# Substitutions in a nanobody designed against a KTSC domain

The starting design was a 125-residue nanobody (VHH) that met a KTSC domain with all three CDRs and part of its framework.

Target sequence: MKRQKVLSPTIRSIGWSSDYNVLEVEFINNFIYQYYYITKSKYLNLMHSPSIETGLLYLGKIHPYRRVFP

Starting nanobody: EVQLVESGGGLVQPGGSLRLSCAASGFTISNDLMAWFRQAPGKEREGVSGINTGSGYTYYADSVKGRFTISSDNAKNTVYLQMNSLRPEDTAVYYCARYDFSDGATYRGDPKLYWGKGTLVTVSS

This is the structural model for those sequences.
């Protein structure tokens, strides 16, 4: 999945796949997580959030997520 | 062998209703991430609805909220999509899918899903 760098103290990059409705997040400690059932509107709202890390915490309370390994 | 078999598609008039079924075999539905996707002719595949069959939480694309309802009957090993107030824009092949985590927690690149073969829904006068 293609990811873009973001301005965040804990997140290095974020990607989103419309084909699978999956958000993929790479953290600065090199952990990679996938969040499932993420619609385009939720992805865009996250990327325009004043605090991406806070927005992601909220998504993780609602959406299932799983750590994936490089 | 995991298999997903969709049924319940057909021709329906605008404003009508259909219920799609996704019968699962090769695993027992218990704590699974399952979904419906659709693909209209000449368009990219899009997510329609999802369910966590363990927790019961459901997820919907904005375009179907209030009209479509996903559910599971774990005892029958089946996931359903109730489609009400159908519109011509809902015309598509509908696919049942299951996110595959069975080969461990290690994936690189795109997520792996099991897909059904699809069922055609046509909404037309």
């Amino acid at each position: 999945m293609k990811r873009q760098k973001v301005l965040s103290p804990t997140i290095r990059s974020i990607g989103w796949s419309s084909d699978y409705n999956v958000l993929e997040v790479e953290f600065i400690n090199n952990f990679i997580y996938q969040y499932y059932y993420i619609t385009k509107s939720k992805y865009l709202n996250l990327m325009h959030s004043p605090s991406i890390e806070t927005g992601l915490l909220y998504l993780g309370k609602i959406h299932p997520y799983r750590r994936v390994f490089p | 062998e995991v298999q997903l078999v969709e049924s319940g598609g057909g021709l329906v008039q605008p404003g009508g209703s259909l219920r799609l079924s996704c019968a699962a075999s090769g695993f027992t539905i218990s704590n699974d991430l399952m979904a419906w996707f659709r693909q209209a002719p000449g368009k990219e595949r899009e997510g329609v609805s999802g369910i966590n069959t363990g927790s019961g939480y459901t997820y919907y694309a904005d375009s179907v909220k209030g009209r479509f309802t996903i559910s599971s009957d774990n005892a029958k090993n089946t996931v359903y999509l109730q489609m009400n107030s159908l519109r011509p824009e809902d015309t598509a092949v509908y696919y049942c899918a299951r996110y595959d985590f069975s080969d461990g927690a290690t994936y690189r690149g795109d997520p792996k899903l099991y897909w059904g073969k699809g069922t055609l829904v046509t909404v037309s006068s």

Numbering is sequential along each chain, not an antibody scheme. All structures and binding effects here were computed, and none was measured.

CDR1 and CDR2 gathered around target Y37 and the nearby I62, H63 and P64. CDR3 reached across target Y36, R66 and F69, and joined framework F37 and W115 around target Y20. Each mutant was built on and compared with the baseline, the best design up to that point.

## L33I, P111A and L113G

Predicted affinity decreased sharply, and the mutant had no reliable docked structure. In CDR1, L33 had rested against target Y36, Y37 and P64. In CDR3, P111 and L113 had covered target Y20, with P111 also reaching V22. Shrinking both probably stripped hydrophobic cover from Y20, though the reshaped side chain at 33 may have contributed.

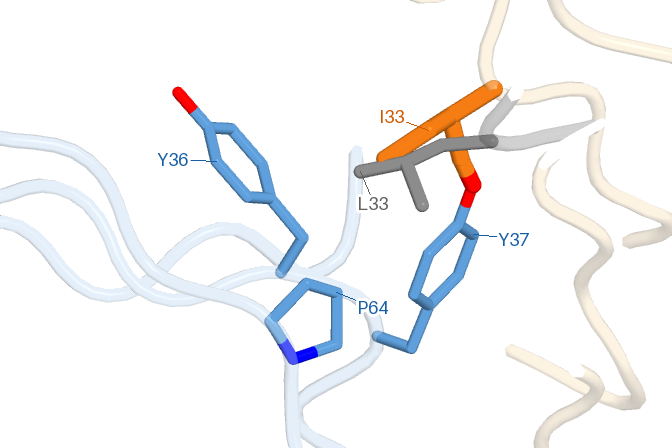
L33I beside target Y36, Y37 and P64, with the old side chain gray, the new one orange and target residues blue. Each close-up shows one of several predicted models, with close polar atoms joined by dashes; the description keeps to bonds found in a majority of the models.

## A35V and D110V

This mutant was predicted to bind much worse, with no dependable pose. A35 in CDR1 had only grazed target Y37, while D110 in CDR3 had lain against target Y20. Branched valine may have crowded either site.

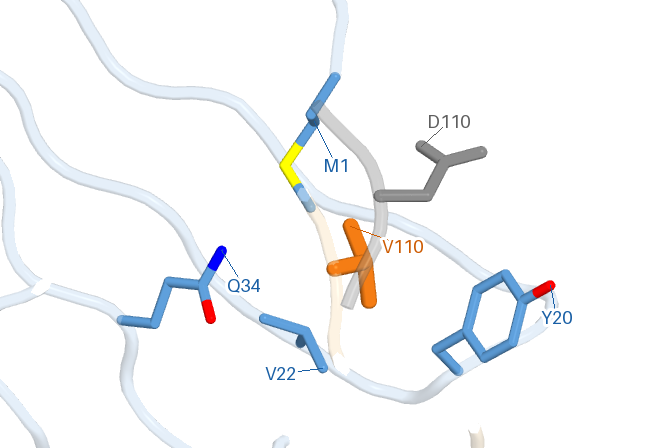
D110V near target M1, Y20, V22 and Q34.

## Y99H and F101Q

These CDR3 substitutions caused a large decrease in predicted affinity and left the placement uncertain. Y99 had hydrogen-bonded to the backbone of target Y20 and leaned on Y36 and Y37. F101 had contacted target Y36 and R66. Smaller, more polar replacements plausibly suited this aromatic patch poorly.

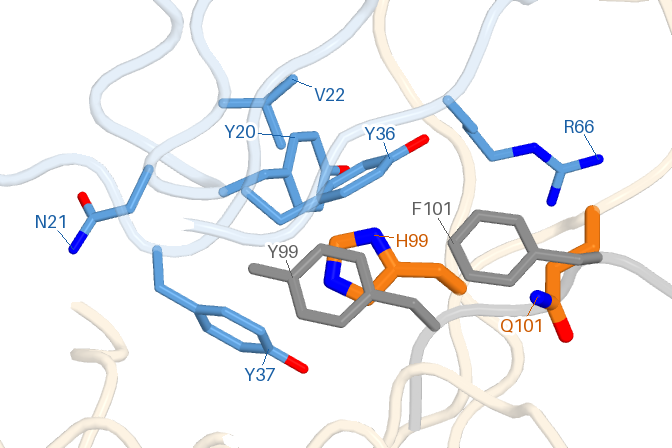
Y99H and F101Q with target Y20, Y36, Y37 and R66.

## Y99R, R108H and P111I

Predicted binding was far worse, and no trustworthy complex emerged. CDR3 gave up the Y99 ring beside target Y36 and Y37, the arginine that touched target P70, and the proline against target Y20 and V22. Lost aromatic contact or a looser loop could each account for it.

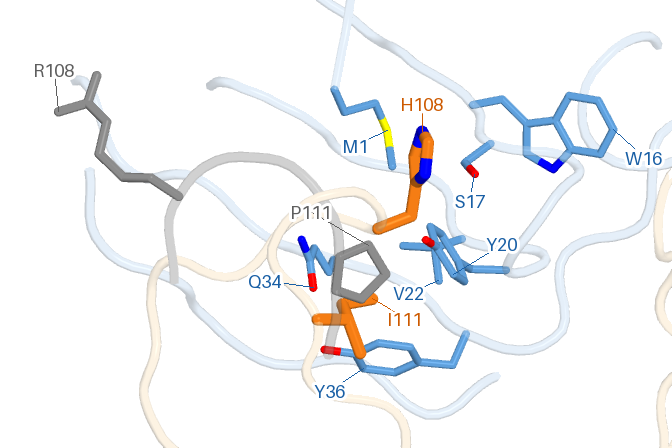
R108H and P111I near target Y20, V22 and Y36, with the mutant laid onto the earlier pose.

## L33V and D110Y

Modelled affinity decreased steeply, with no well-defined pose. Valine may have been too short to replace L33 against target Y36, Y37 and P64, while tyrosine was much bulkier than D110 beside target Y20.

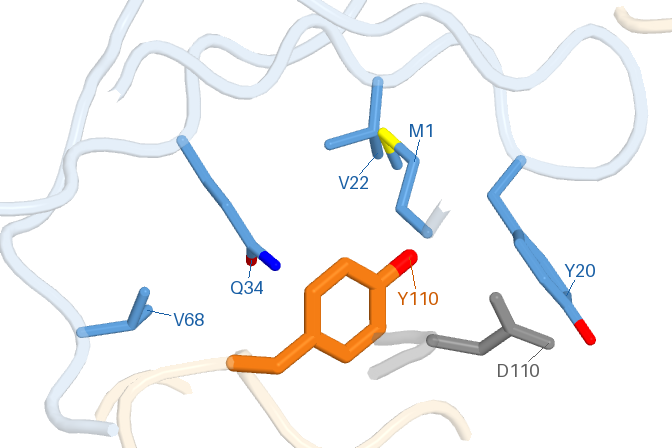
D110Y near target M1, Y20 and V22, with the mutant laid onto the earlier pose.

## N52D and F101L

Predicted affinity increased greatly, and this mutant became the baseline. L101 kept the contacts with target Y36 and R66 and added a backbone hydrogen bond to R66, which also gained a salt bridge from binder D103. Leucine perhaps let CDR3 settle closer while remaining hydrophobic. D52 in CDR2 only brushed target Y37 and P64, but its contribution was not tested separately.

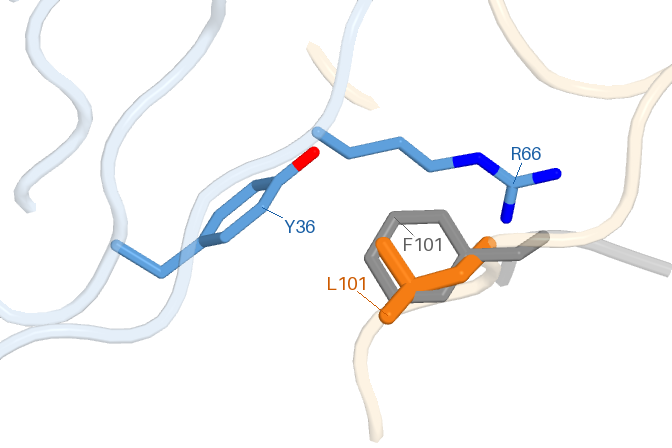
F101L beside target Y36 and R66.

## Y59F, Y107G and R108P

This mutant was predicted to bind better, so all three substitutions were carried forward. In CDR3, Y107 and R108 had been making only marginal contact. Now P108 sat against target I32, V68 and F69, the G107 backbone hydrogen-bonded to target Q34, and the G109 backbone bonded to target E24 and Q34. Flexible glycine beside rigid proline probably helped the loop lie along these strands.

The gain came despite losing the D103 salt bridge. In CDR2, F59 stayed against target Y37, H63 and P64 but, lacking a hydroxyl, exchanged its hydrogen bond to the I62 backbone for nonpolar contact.

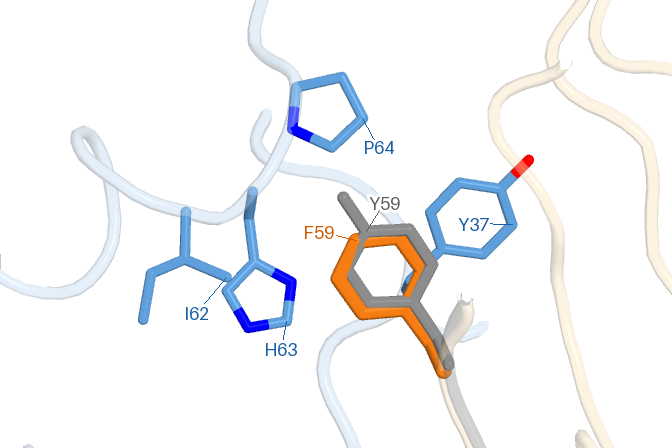
Y59F among target Y37, I62, H63 and P64.

## G109L and P111Y

A large decrease in predicted affinity followed, and the docking became unreliable. G109 had brought its backbone up to target E24 and Q34, and P111 had fitted against target Y20 and V22. Larger side chains may have disrupted that close approach.

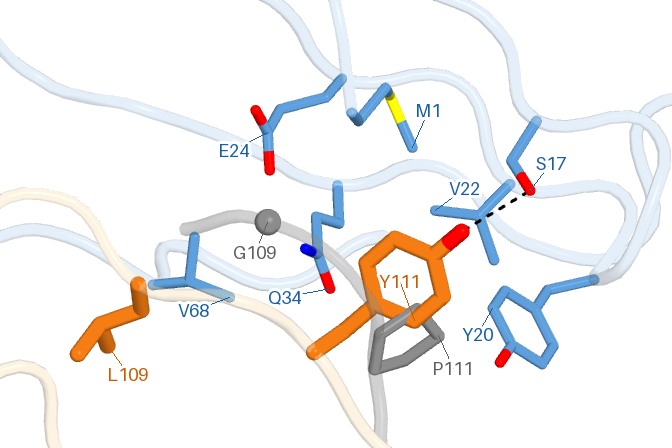
G109L and P111Y near target Y20, V22, E24 and Q34.

## I51M and D110W

The pair was predicted to bind far worse. M51 in CDR2 preserved the backbone hydrogen bond to target Y37. D110 had touched target Y20 and hydrogen-bonded to the M1 backbone, whereas W110 merely skimmed target Q34, which makes it the likelier cause. Binder D62 also lost its bond to target S41, and new contacts with target N21, Y37 and I62 did not compensate.

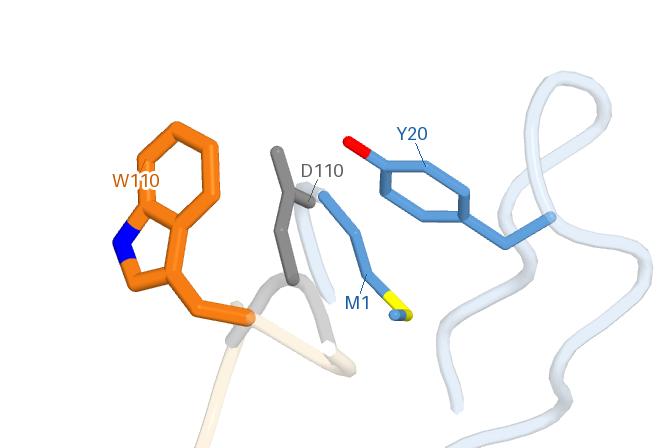
D110W with target M1 and Y20.

## G50L and Y57V

Computed affinity decreased heavily with these CDR2 substitutions. L50 pressed against target Y37, which glycine had hardly reached, while V57 lost the tyrosine's contact with target I62. Y37 gained backbone hydrogen bonds from binder V48 and A61, but lost those from M34 and I51, along with its L33 contact. The added bulk at 50 seems to have displaced Y37 from its original partners.

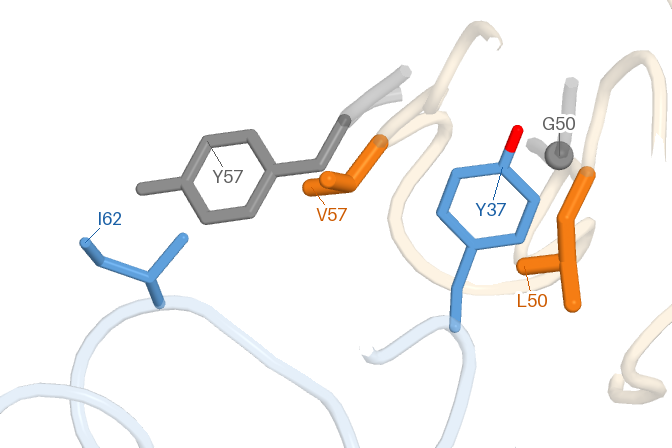
G50L and Y57V near target Y37 and I62.

## L101F and P111L

Predicted binding was much worse, and no convincing pose remained. L101 had contacted target Y36 and R66, and P111 target Y20 and V22. The starting design had docked with F101, which casts suspicion on losing the proline, although the loop had changed since then.

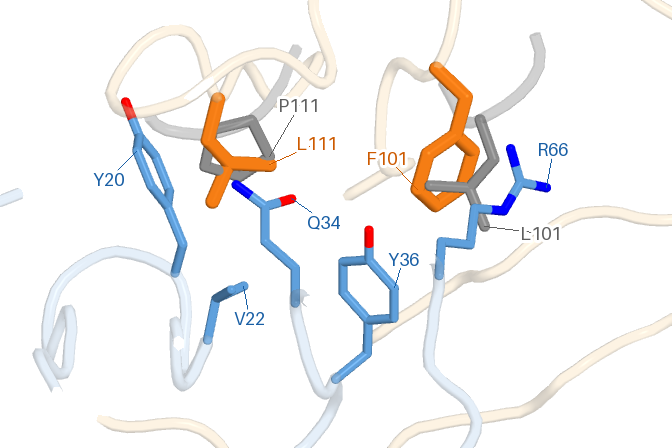
L101F and P111L with target Y20, V22, Y36 and R66.

## Y57N and F59Y

Predicted affinity increased, making this the new baseline. The restored Y59 hydroxyl bonded to the backbone of target I62, while the ring kept its contacts with Y37, I62, H63 and P64. N57 had little of the old tyrosine's contact with I62. The recovered hydrogen bond is a plausible explanation, though neither substitution was tested alone.

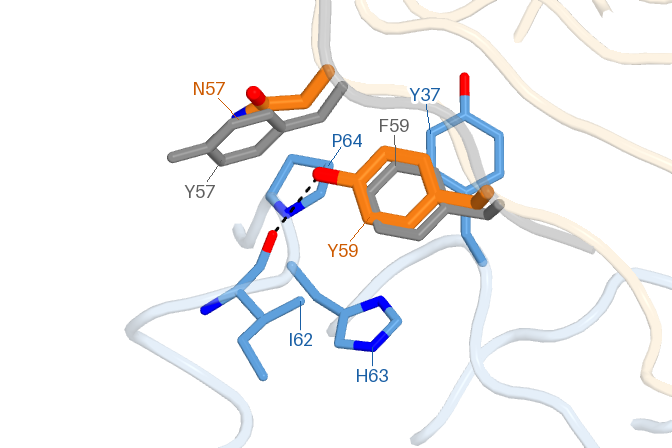
Y57N and F59Y beside target Y37, I62, H63 and P64.

## M34F and D52V

This mutant was predicted to bind much worse and could not be placed with confidence. M34 in CDR1 had bonded to target Y37 through its backbone, and D52 had only lightly touched target Y37 and P64. These contacts do not explain the loss, though altered packing within the nanobody might.

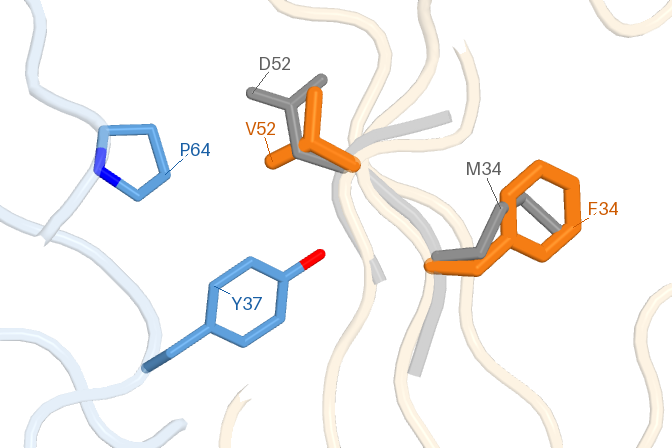
M34F and D52V near target Y37 and P64, with the mutant laid onto the earlier pose.

## Y99T and D110I

Expected affinity decreased sharply, with no reliable binding mode. Threonine was probably too short to bridge target Y20, Y36 and Y37 as Y99 had. Isoleucine also lacked the carboxylate of D110, which had hydrogen-bonded to the target M1 backbone.

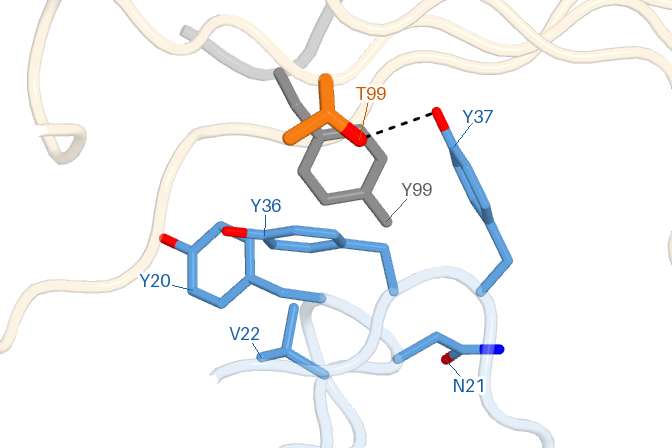
Y99T with target Y20, Y36 and Y37.

## L33Y, G107L and D110M

The prediction was for far worse binding, without a credible pose. Tyrosine may have overfilled the L33 site at target Y36, Y37 and P64. In CDR3, the other substitutions put hydrophobic side chains where G107 had bonded to target Q34 and D110 to target M1.

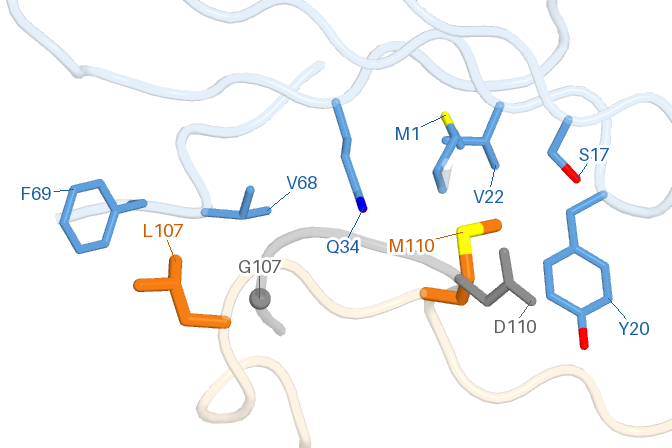
G107L and D110M near target M1, Y20, Q34 and F69, among others.

## G107P and P108F

Predicted affinity decreased by a wide margin. P107 touched target F69 but lost the glycine's bond to Q34. F108 kept contact with target I32, left F69 and made a backbone bond with M1. The bonds from binder G109 to target E24 and Q34, and from D110 to M1, disappeared. Shifting the proline apparently reshaped the loop, at a cost that new contacts could not repay.

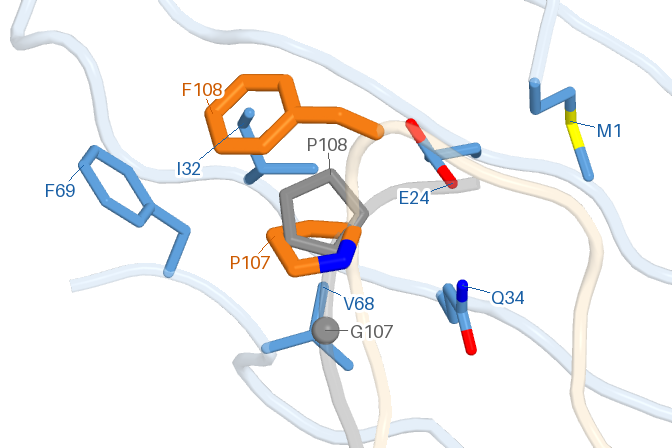
G107P and P108F with target M1, E24, I32, Q34 and F69.

## T106W and G109Y

This mutant was predicted to bind worse. W106 lay against target F69, whereas T106 had met V68, and binder P108 lost its F69 contact. Y109 only skirted target M1 and E24, without the glycine's bonds to E24 and Q34, and D110 lost its bond to M1. Small gains at target M1, V22 and R66 seemingly could not offset this.

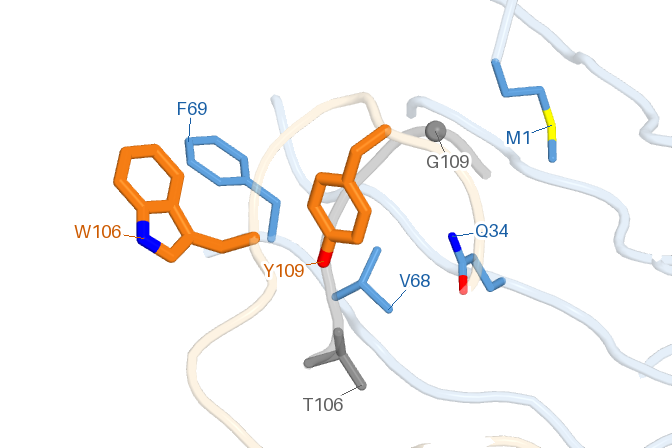
T106W and G109Y near target M1, Q34, V68 and F69, with the old binder laid onto the new pose.

## The final design and what the target wanted

The best design was the Y57N and F59Y mutant, which differed from the start by N52D, Y57N, F101L, Y107G and R108P. It had a confidently modelled interface and was predicted to bind far better than the start.

Final nanobody: EVQLVESGGGLVQPGGSLRLSCAASGFTISNDLMAWFRQAPGKEREGVSGIDTGSGNTYYADSVKGRFTISSDNAKNTVYLQMNSLRPEDTAVYYCARYDLSDGATGPGDPKLYWGKGTLVTVSS

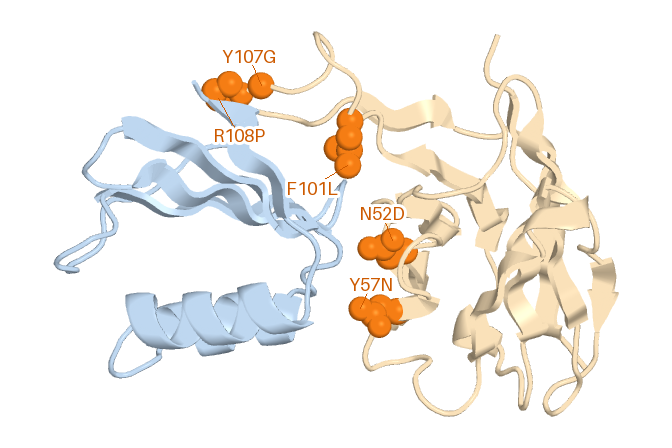
The final complex, with the target pale blue, the binder pale orange and side chains that differ from the start as orange spheres.

Substitutions always came in groups, so individual preferences remain inferences. Around target Y36 and Y37, the predictions favored binder L33, aromatic Y99 and aliphatic L101, with the M34 and I51 backbones bonded to Y37. At target I62, H63 and P64, they favored Y59, offering both a ring and a hydroxyl.

Along target E24, I32, Q34 and F69, the preferred CDR3 had G107, P108 and G109, combining backbone hydrogen bonds with a compact hydrophobic contact. Target Y20 was best enclosed by binder F37, D110, P111, L113 and W115.

The predictions argued against adding bulk at binder positions 50, 107 or 109, making 110 hydrophobic, or replacing L33, Y99 or P111. Overall, they favored side chains that let the binder's backbone stay close to the target.